# Side-chain variation in a nanobody directed at UspA

A phenylalanine on a strand of universal stress protein A (UspA) marks the site considered here, a surface that also takes in neighboring loops and helices. The binder is a nanobody that meets this surface mainly through CDR2 and CDR3. Structures and outcomes alike are computed, with effects on binding inferred from predicted complexes rather than measured.

Target sequence: MNKKKILVPIDGTERSMHSLEFIKGIFKKDEVEVEIMNVKELVFIDGISLAEEIKNSENLGRRILDKAAEIMGEYDVKVHFTFGYPGDEIIRKAKEDNVDFIVMTKSTKKGLTRMIGSVTASVVKQAKCIVMIVPE

Starting nanobody: QVQLQESGGGLVQAGGSLRLSCAASGSTGGIIVRGWYRQAPGKEREFVAAILTNGYPIYRDSVKGRFTISRDNAKNTVYLQMNSLKPEDTAVYYCAALRKIGDDLTEYWGQGTQVTVSS

Backbone model:
Amino acid sequence: MNKKKILVPIDGTERSMHSLEFIKGIFKKDEVEVEIMNVKELVFIDGISLAEEIKNSENLGRRILDKAAEIMGEYDVKVHFTFGYPGDEIIRKAKEDNVDFIVMTKSTKKGLTRMIGSVTASVVKQAKCIVMIVPE
Amino acid sequence: QVQLQESGGGLVQAGGSLRLSCAASGSTGGIIVRGWYRQAPGKEREFVAAILTNGYPIYRDSVKGRFTISRDNAKNTVYLQMNSLKPEDTAVYYCAALRKIGDDLTEYWGQGTQVTVSS
């Protein structure tokens, strides 16, 4: 029996973790392989070397992904941290792994709950697989 | 164990263009970032531009729109196209690479190439 491959982007917010609870409510643990990903947009910061910024970002990403993996418990889970534009990296990873579903929370522009944020819009526009958008 | 060699520097008049190259050799597996820093006499070395392995570029604000970083993976080479050069761009330009093996990050640096922009 072929398990479904699910890609779950998270950003460390409690809202982004709702995607994981959604998956647990819909799929049994033997039905899915879940890959949880965190993407950090790397920016230049005066006074901090690129090596230091990368190390700090990877440490934070590791902590975010560890927390997310704990939420999934006994599910078949892999974690993935990368740098880049979140929309682009989500699409790249989904294609690379031939995922069946992308499950993500609805991103919104700050303070504007009726407006879709650029990451959600980019993923929906570009994805070649089913995208499930979990409401807040 | 990574060697970086810059080329393409020189003297150019304000408003002109130069293209810097940085070829990498040795144990280049695991390089996650390649980029350029510069240092003018009497000033601290400053970040100019970088490119991640996925092709994602990052620029210092003062060069954005004038400089373009790019790469040729087959040649293990990164390029910096510098347009609309100004006298304040005068500096030694250093190629840099970050290599990740496991949890370890190691920085590698070239010897530098002089860029001089005359008014």
């Amino acid at each position: 029996m072929n398990k479904k491959k699910i890609l779950v982007p998270i950003d460390g917010t409690e809202r982004s973790m709702h995607s994981l609870e959604f998956i647990k409510g819909i799929f049994k643990k033997d039905e899915v392989e879940v890959e949880i990903m965190n993407v950090k947009e790397l920016v230049f910061i005066d006074g901090i070397s690129l090596a230091e910024e990368i190390k700090n970002s990877e440490n934070l990403g590791r902590r975010i992904l560890d927390k997310a993996a704990e939420i999934m418990g006994e599910y078949d889970v892999k974690v993935h941290f990368t740098f880049g534009y979140p929309g682009d990296e989500i699409i790249r990873k989904a294609k690379e792994d031939n995922v069946d579903f992308i499950v993500m929370t609805k991103s919104t522009k700050k303070g504007l709950t009726r407006m879709i944020g650029s990451v959600t819009a980019s993923v929906v526009k570009q994805a070649k697989c089913i995208v499930m958008i979990v409401p807040e | 164990q990574v060697q970086l060699q810059e080329s393409g520097g020189g003297l150019v008049q304000a408003g002109g263009s130069l293209r810097l190259s940085c070829a990498a050799s040795g144990s280049t597996g695991g390089i996650i970032v390649r980029g350029w820093y510069r240092q003018a006499p009497g000033k601290e070395r400053e970040f100019v531009a970088a490119i991640l392995t996925n092709g994602y570029p990052i620029y210092r604000d003062s060069v954005k729109g004038r400089f373009t970083i790019s790469r040729d993976n087959a040649k293990n080479t990164v390029y910096l196209q510098m347009n609309s050069l100004k006298p304040e761009d005068t500096a030694v330009y250093y190629c840099a690479a970050l290599r990740k093996i496991g949890d370890d990050l190691t920085e590698y640096w070239g010897q530098g190439t002089q860029v001089t922009v005359s008014s």

Numbering is sequential along each chain and follows no antibody scheme. Each step alters the parent sequence, meaning the best design so far, and is compared with it.

## 1. L52F

In the binder's CDR2, L52 rests against target F83. The L52F variant is predicted to bind far better and becomes the parent sequence. F52 keeps that contact and also reaches target L42 and I54, so the larger ring probably fills a hydrophobic space that leucine only partly occupies.

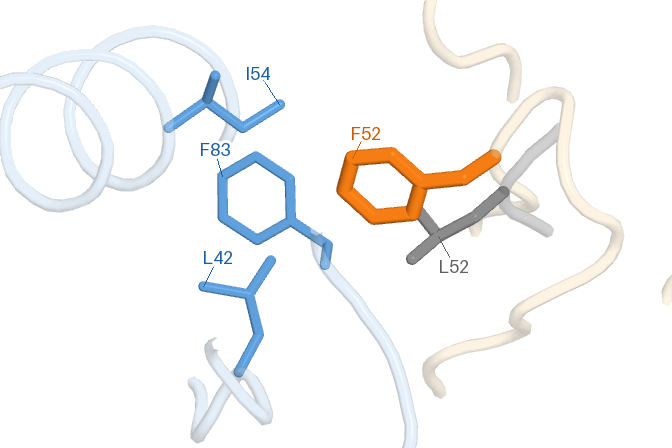
L52F with target L42, I54 and F83, showing the old side chain in gray, the new in orange and target residues in blue. Each close-up shows one of several predicted models, with close polar atoms joined by dashes; the text counts only contacts that most of the models share.

## 2. V33F and Y56V

V33 in CDR1 touches target L50, while Y56 in CDR2 lies across target E41, F83, G84 and Y85 and hydrogen-bonds to the L42 backbone. It would seem that V33F with Y56V leaves predicted affinity far lower, and neither is kept. F33 adds target F44, but V56 touches only target E89. The pose shifts, breaking the hydrogen bond from binder N54 to the target's F83 backbone and the salt bridge from binder R60 to target D46. Either swap could be responsible.

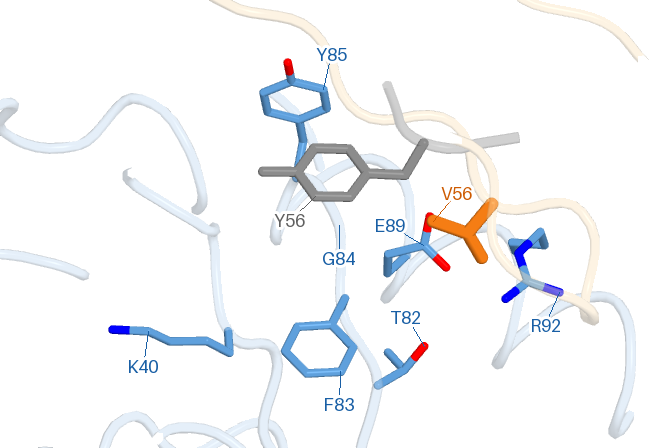
Y56V among target F83, G84, Y85 and E89.

## 3. P57T and K100R

P57 in CDR2 grazes target Y85, and K100 in CDR3 forms a salt bridge with target E58. Together, P57T and K100R leave modelled binding about unchanged, so the parent sequence stands. T57 makes no lasting contact, and R100 keeps the bridge, as befits a swap that conserves charge.

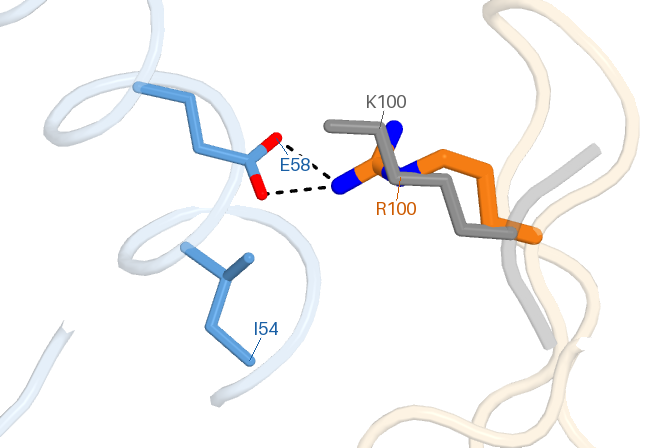
K100R beside target I54 and E58.

## 4. Y56H

This step changes only binder Y56, which covers target E41 and F83 through Y85. With Y56H, the nanobody is expected to bind much more loosely, and the swap is dropped. Histidine retains only target G84 and Y85, while binder F47 replaces V33 against target L50. A smaller, more polar ring apparently covers this patch poorly.

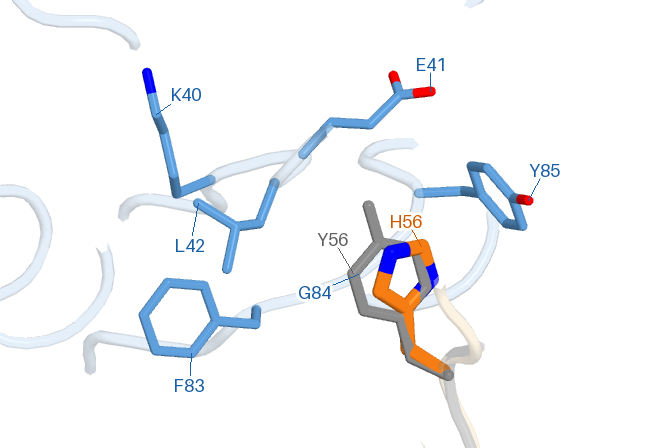
Y56H with target E41, L42, F83, G84 and Y85.

## 5. I58Y and L105Y

I58 in CDR2 contacts target L42 and F44, and L105 in CDR3 contacts target I54. For the binder carrying I58Y and L105Y, computed association is strongly disfavored relative to the parent sequence, which is retained. Y58 adds target E41 and hydrogen bonds to the K40 and G84 backbone, while Y105 meets target K55 and bonds to E58. Binder Y56, however, loses target E41, L42 and F83. The added bulk may displace it, though the swaps cannot be separated.

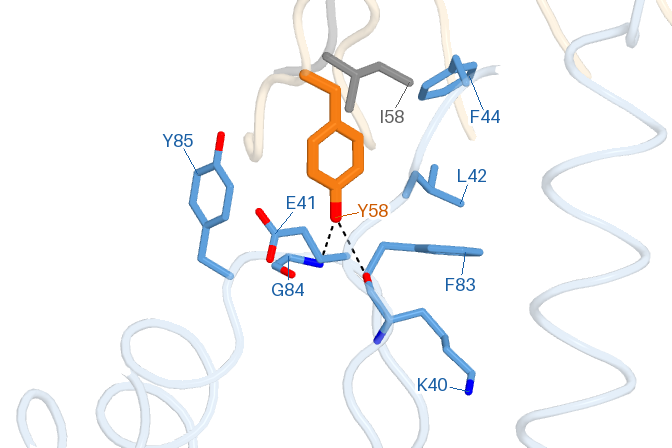
I58Y near target K40, E41, L42, F44 and G84.

## 6. Y56P and L105F

Binder Y56 spans the patch around target G84, and binder L105 leans on target I54. The Y56P and L105F variant binds far worse in the prediction and is set aside. P56 touches target G84 and E89, F105 moves to target K55, and the pose shifts, costing binder N54 its bond to the target backbone. Loss of the aromatic ring at 56 is a plausible cause, although L105F may contribute.

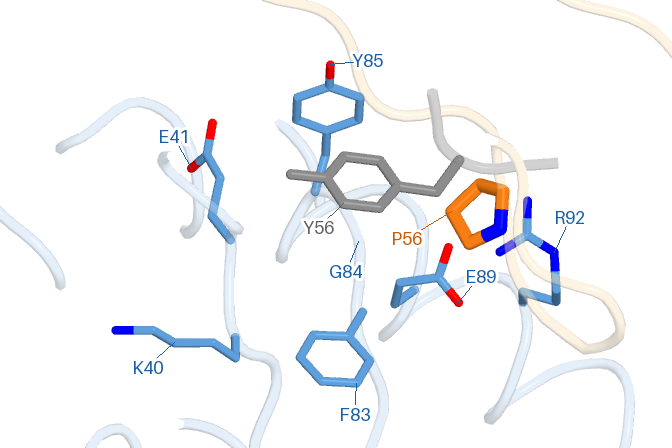
Y56P with target F83, G84, Y85 and E89.

## 7. G29S and Y56F

G29 in CDR1 has no stable contact with UspA, whereas binder Y56 combines ring packing with a hydrogen bond to the target's L42 backbone. G29S with Y56F appears to leave predicted affinity higher, and both enter the parent sequence. S29 likewise makes no stable contact. F56 keeps the ring's partners and packs against L42 in place of the bond, while binder I58 gains target V43. The hydroxyl thus seems dispensable, but the gain cannot be assigned to one swap.

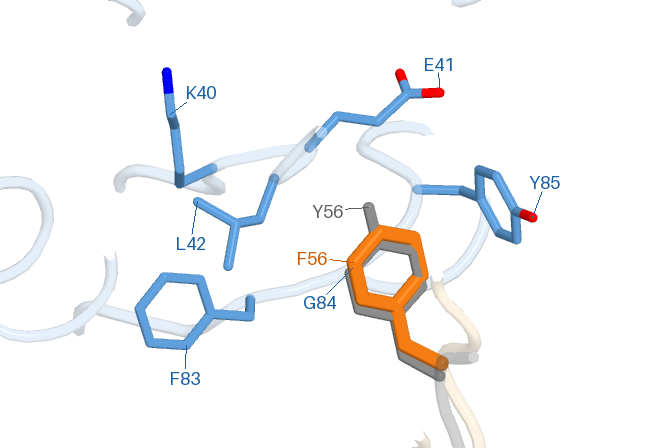
Y56F against target E41, L42, F83, G84 and Y85.

## 8. F56T

Binder F56 now contacts target E41, L42, F83, G84 and Y85. F56T greatly weakens predicted binding, so phenylalanine stays. The variant cannot be placed reliably on the target, leaving no new contacts to interpret. Threonine is presumably too small to replace the ring.

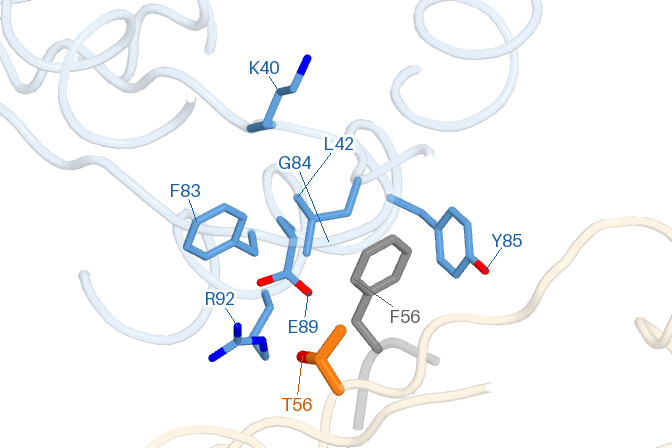
F56T with target L42, F83, G84 and Y85.

## 9. A50L and N54T

In CDR2, binder A50 just brushes target L50, and N54 hydrogen-bonds to target E89 and the F83 backbone. With A50L and N54T, the nanobody is modelled as binding much more loosely, and both are discarded. The new leucine reaches target F44, but T54 loses both bonds and only skims target R92. Binder E46 also comes close to the like-charged target D46. Lost hydrogen bonds and repulsion may each play a part.

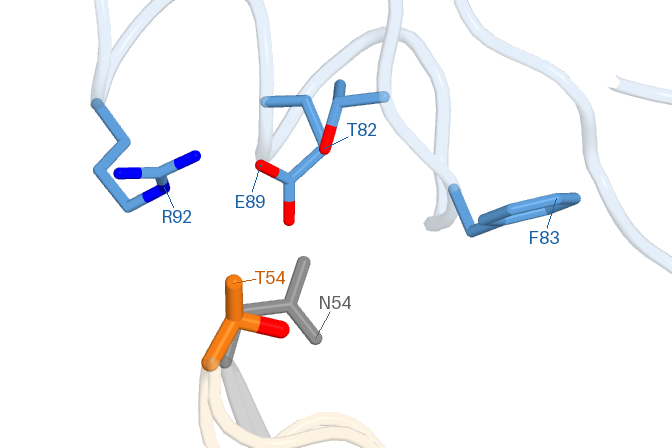
N54T near target T82, F83, E89 and R92.

## 10. I58L

Binder I58 sits against the target loop residues L42, V43 and F44. For the binder carrying I58L, predicted association is on par with the parent sequence, which stays in place. Leucine touches the same residues, suggesting that this hydrophobic stretch accepts either branching pattern.

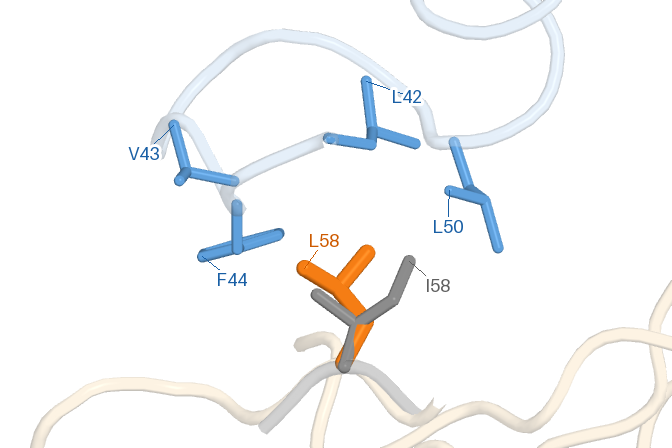
I58L beside target L42, V43, F44 and L50.

## 11. L98S and E107R

In CDR3, L98 covers the helical target residues L50 and A51, and E107 lightly touches A51. The L98S and E107R variant is predicted to bind far worse and is not carried forward. R107 settles against target A51, but S98 holds no contact, and binder V33 also leaves target L50. Uncovering the hydrophobic face of the helix is a likely cost, although the charge reversal may matter too.

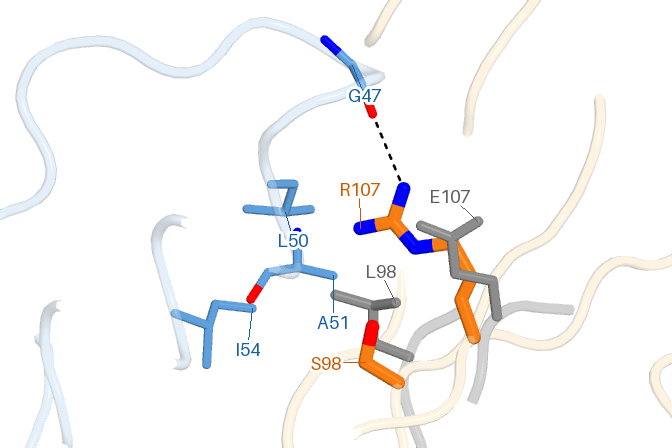
L98S and E107R with target G47, L50, A51 and I54.

## 12. D103E

D103 in CDR3 makes a backbone hydrogen bond to target K55. It would seem that D103E leaves computed affinity about where it was, and aspartate is retained. E103 has only marginal contact with K55, which suggests that the original bond contributes little.

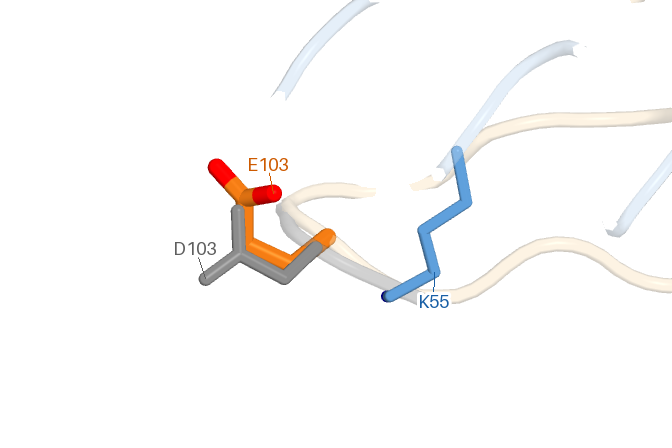
D103E next to target K55.

## 13. K100R and E107Q

Binder K100 pairs with target E58, and binder E107 grazes target A51. K100R with E107Q strengthens predicted binding, and both join the parent sequence. R100 preserves the salt bridge, Q107 has no persistent contact, and binder L105 gains target K55. Since K100R changes little alongside P57T in step 3, removing a negative charge near an acidic target surface may be what helps. Neither swap is tested alone, and the contacts do not settle the matter.

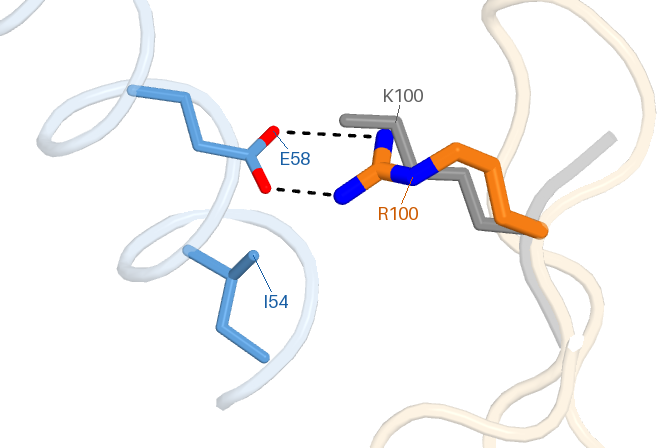
K100R with target I54 and E58.

## 14. N54R and L105Y

Binder N54 bonds to the target's F83 backbone, and binder L105 lies along target A51, I54 and K55. With N54R and L105Y, the nanobody is expected to bind much more loosely, so the parent sequence stands. R54 keeps the backbone bond, bonds to target T82 and forms a salt bridge with E89, but presses against the positively charged R92. Y105 retains target K55 and bonds to E58 while giving up A51 and I54, and binder F56 loses target E41 and L42. Repulsion and disturbed packing may outweigh the added polar contacts.

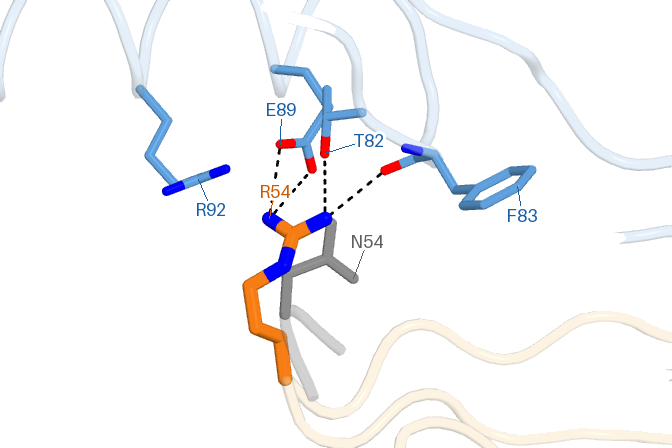
N54R among target T82, F83, E89 and R92.

## 15. F56T

The swap from step 8 recurs in the current parent sequence, where F56 still covers target E41, L42 and F83 through Y85. For the binder carrying F56T, modelled association is strongly disfavored, and the swap is rejected. Again no dependable pose emerges, so the CDR3 changes apparently cannot compensate for the missing ring.

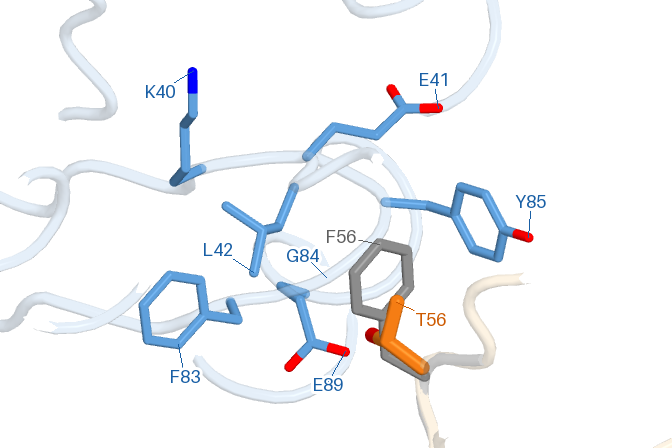
F56T laid onto the earlier design's pose, with target E41, L42, F83, G84 and Y85.

## The resulting design and the preferences of the site

The best design is the product of step 13, carrying G29S, L52F, Y56F, K100R and E107Q. It is predicted to bind far better than the starting nanobody, and its interface is modelled with confidence.

Final nanobody: QVQLQESGGGLVQAGGSLRLSCAASGSTSGIIVRGWYRQAPGKEREFVAAIFTNGFPIYRDSVKGRFTISRDNAKNTVYLQMNSLKPEDTAVYYCAALRRIGDDLTQYWGQGTQVTVSS

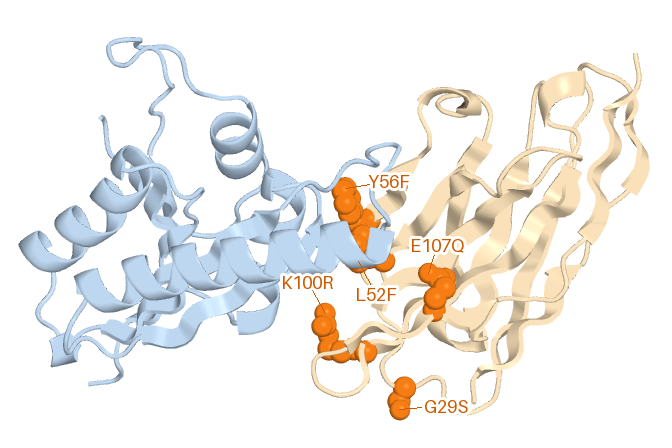
The final complex, with UspA in pale blue, the nanobody in pale orange and side chains that differ from the start as orange spheres.

The predictions favor an interface built around two phenyl rings in CDR2. Binder F52 bridges target L42, I54 and F83, while F56 covers target E41, L42 and F83 through Y85. Tyrosine is serviceable at 56, but every variant with a smaller residue there fares far worse. Position 58 accepts isoleucine or leucine against the target loop, and the favored designs keep N54 bonded to the target's F83 backbone.

Along the target helix, the predictions favor keeping leucines at binder positions 98 and 105 and a positive residue at 100 opposite target E58, best as arginine accompanied by neutral glutamine at 107. Framework residues F47 and R60 meet target F44 and D46, though neither is varied. The changes to avoid, beyond shrinking position 56, are less certain because they occur only in pairs: aromatic bulk at 33, 58 or 105, leucine at 50, threonine or arginine at 54, and serine at 98 with arginine at 107. Extra hydrogen bonds bring no predicted benefit in the variants where the existing hydrophobic packing is disturbed.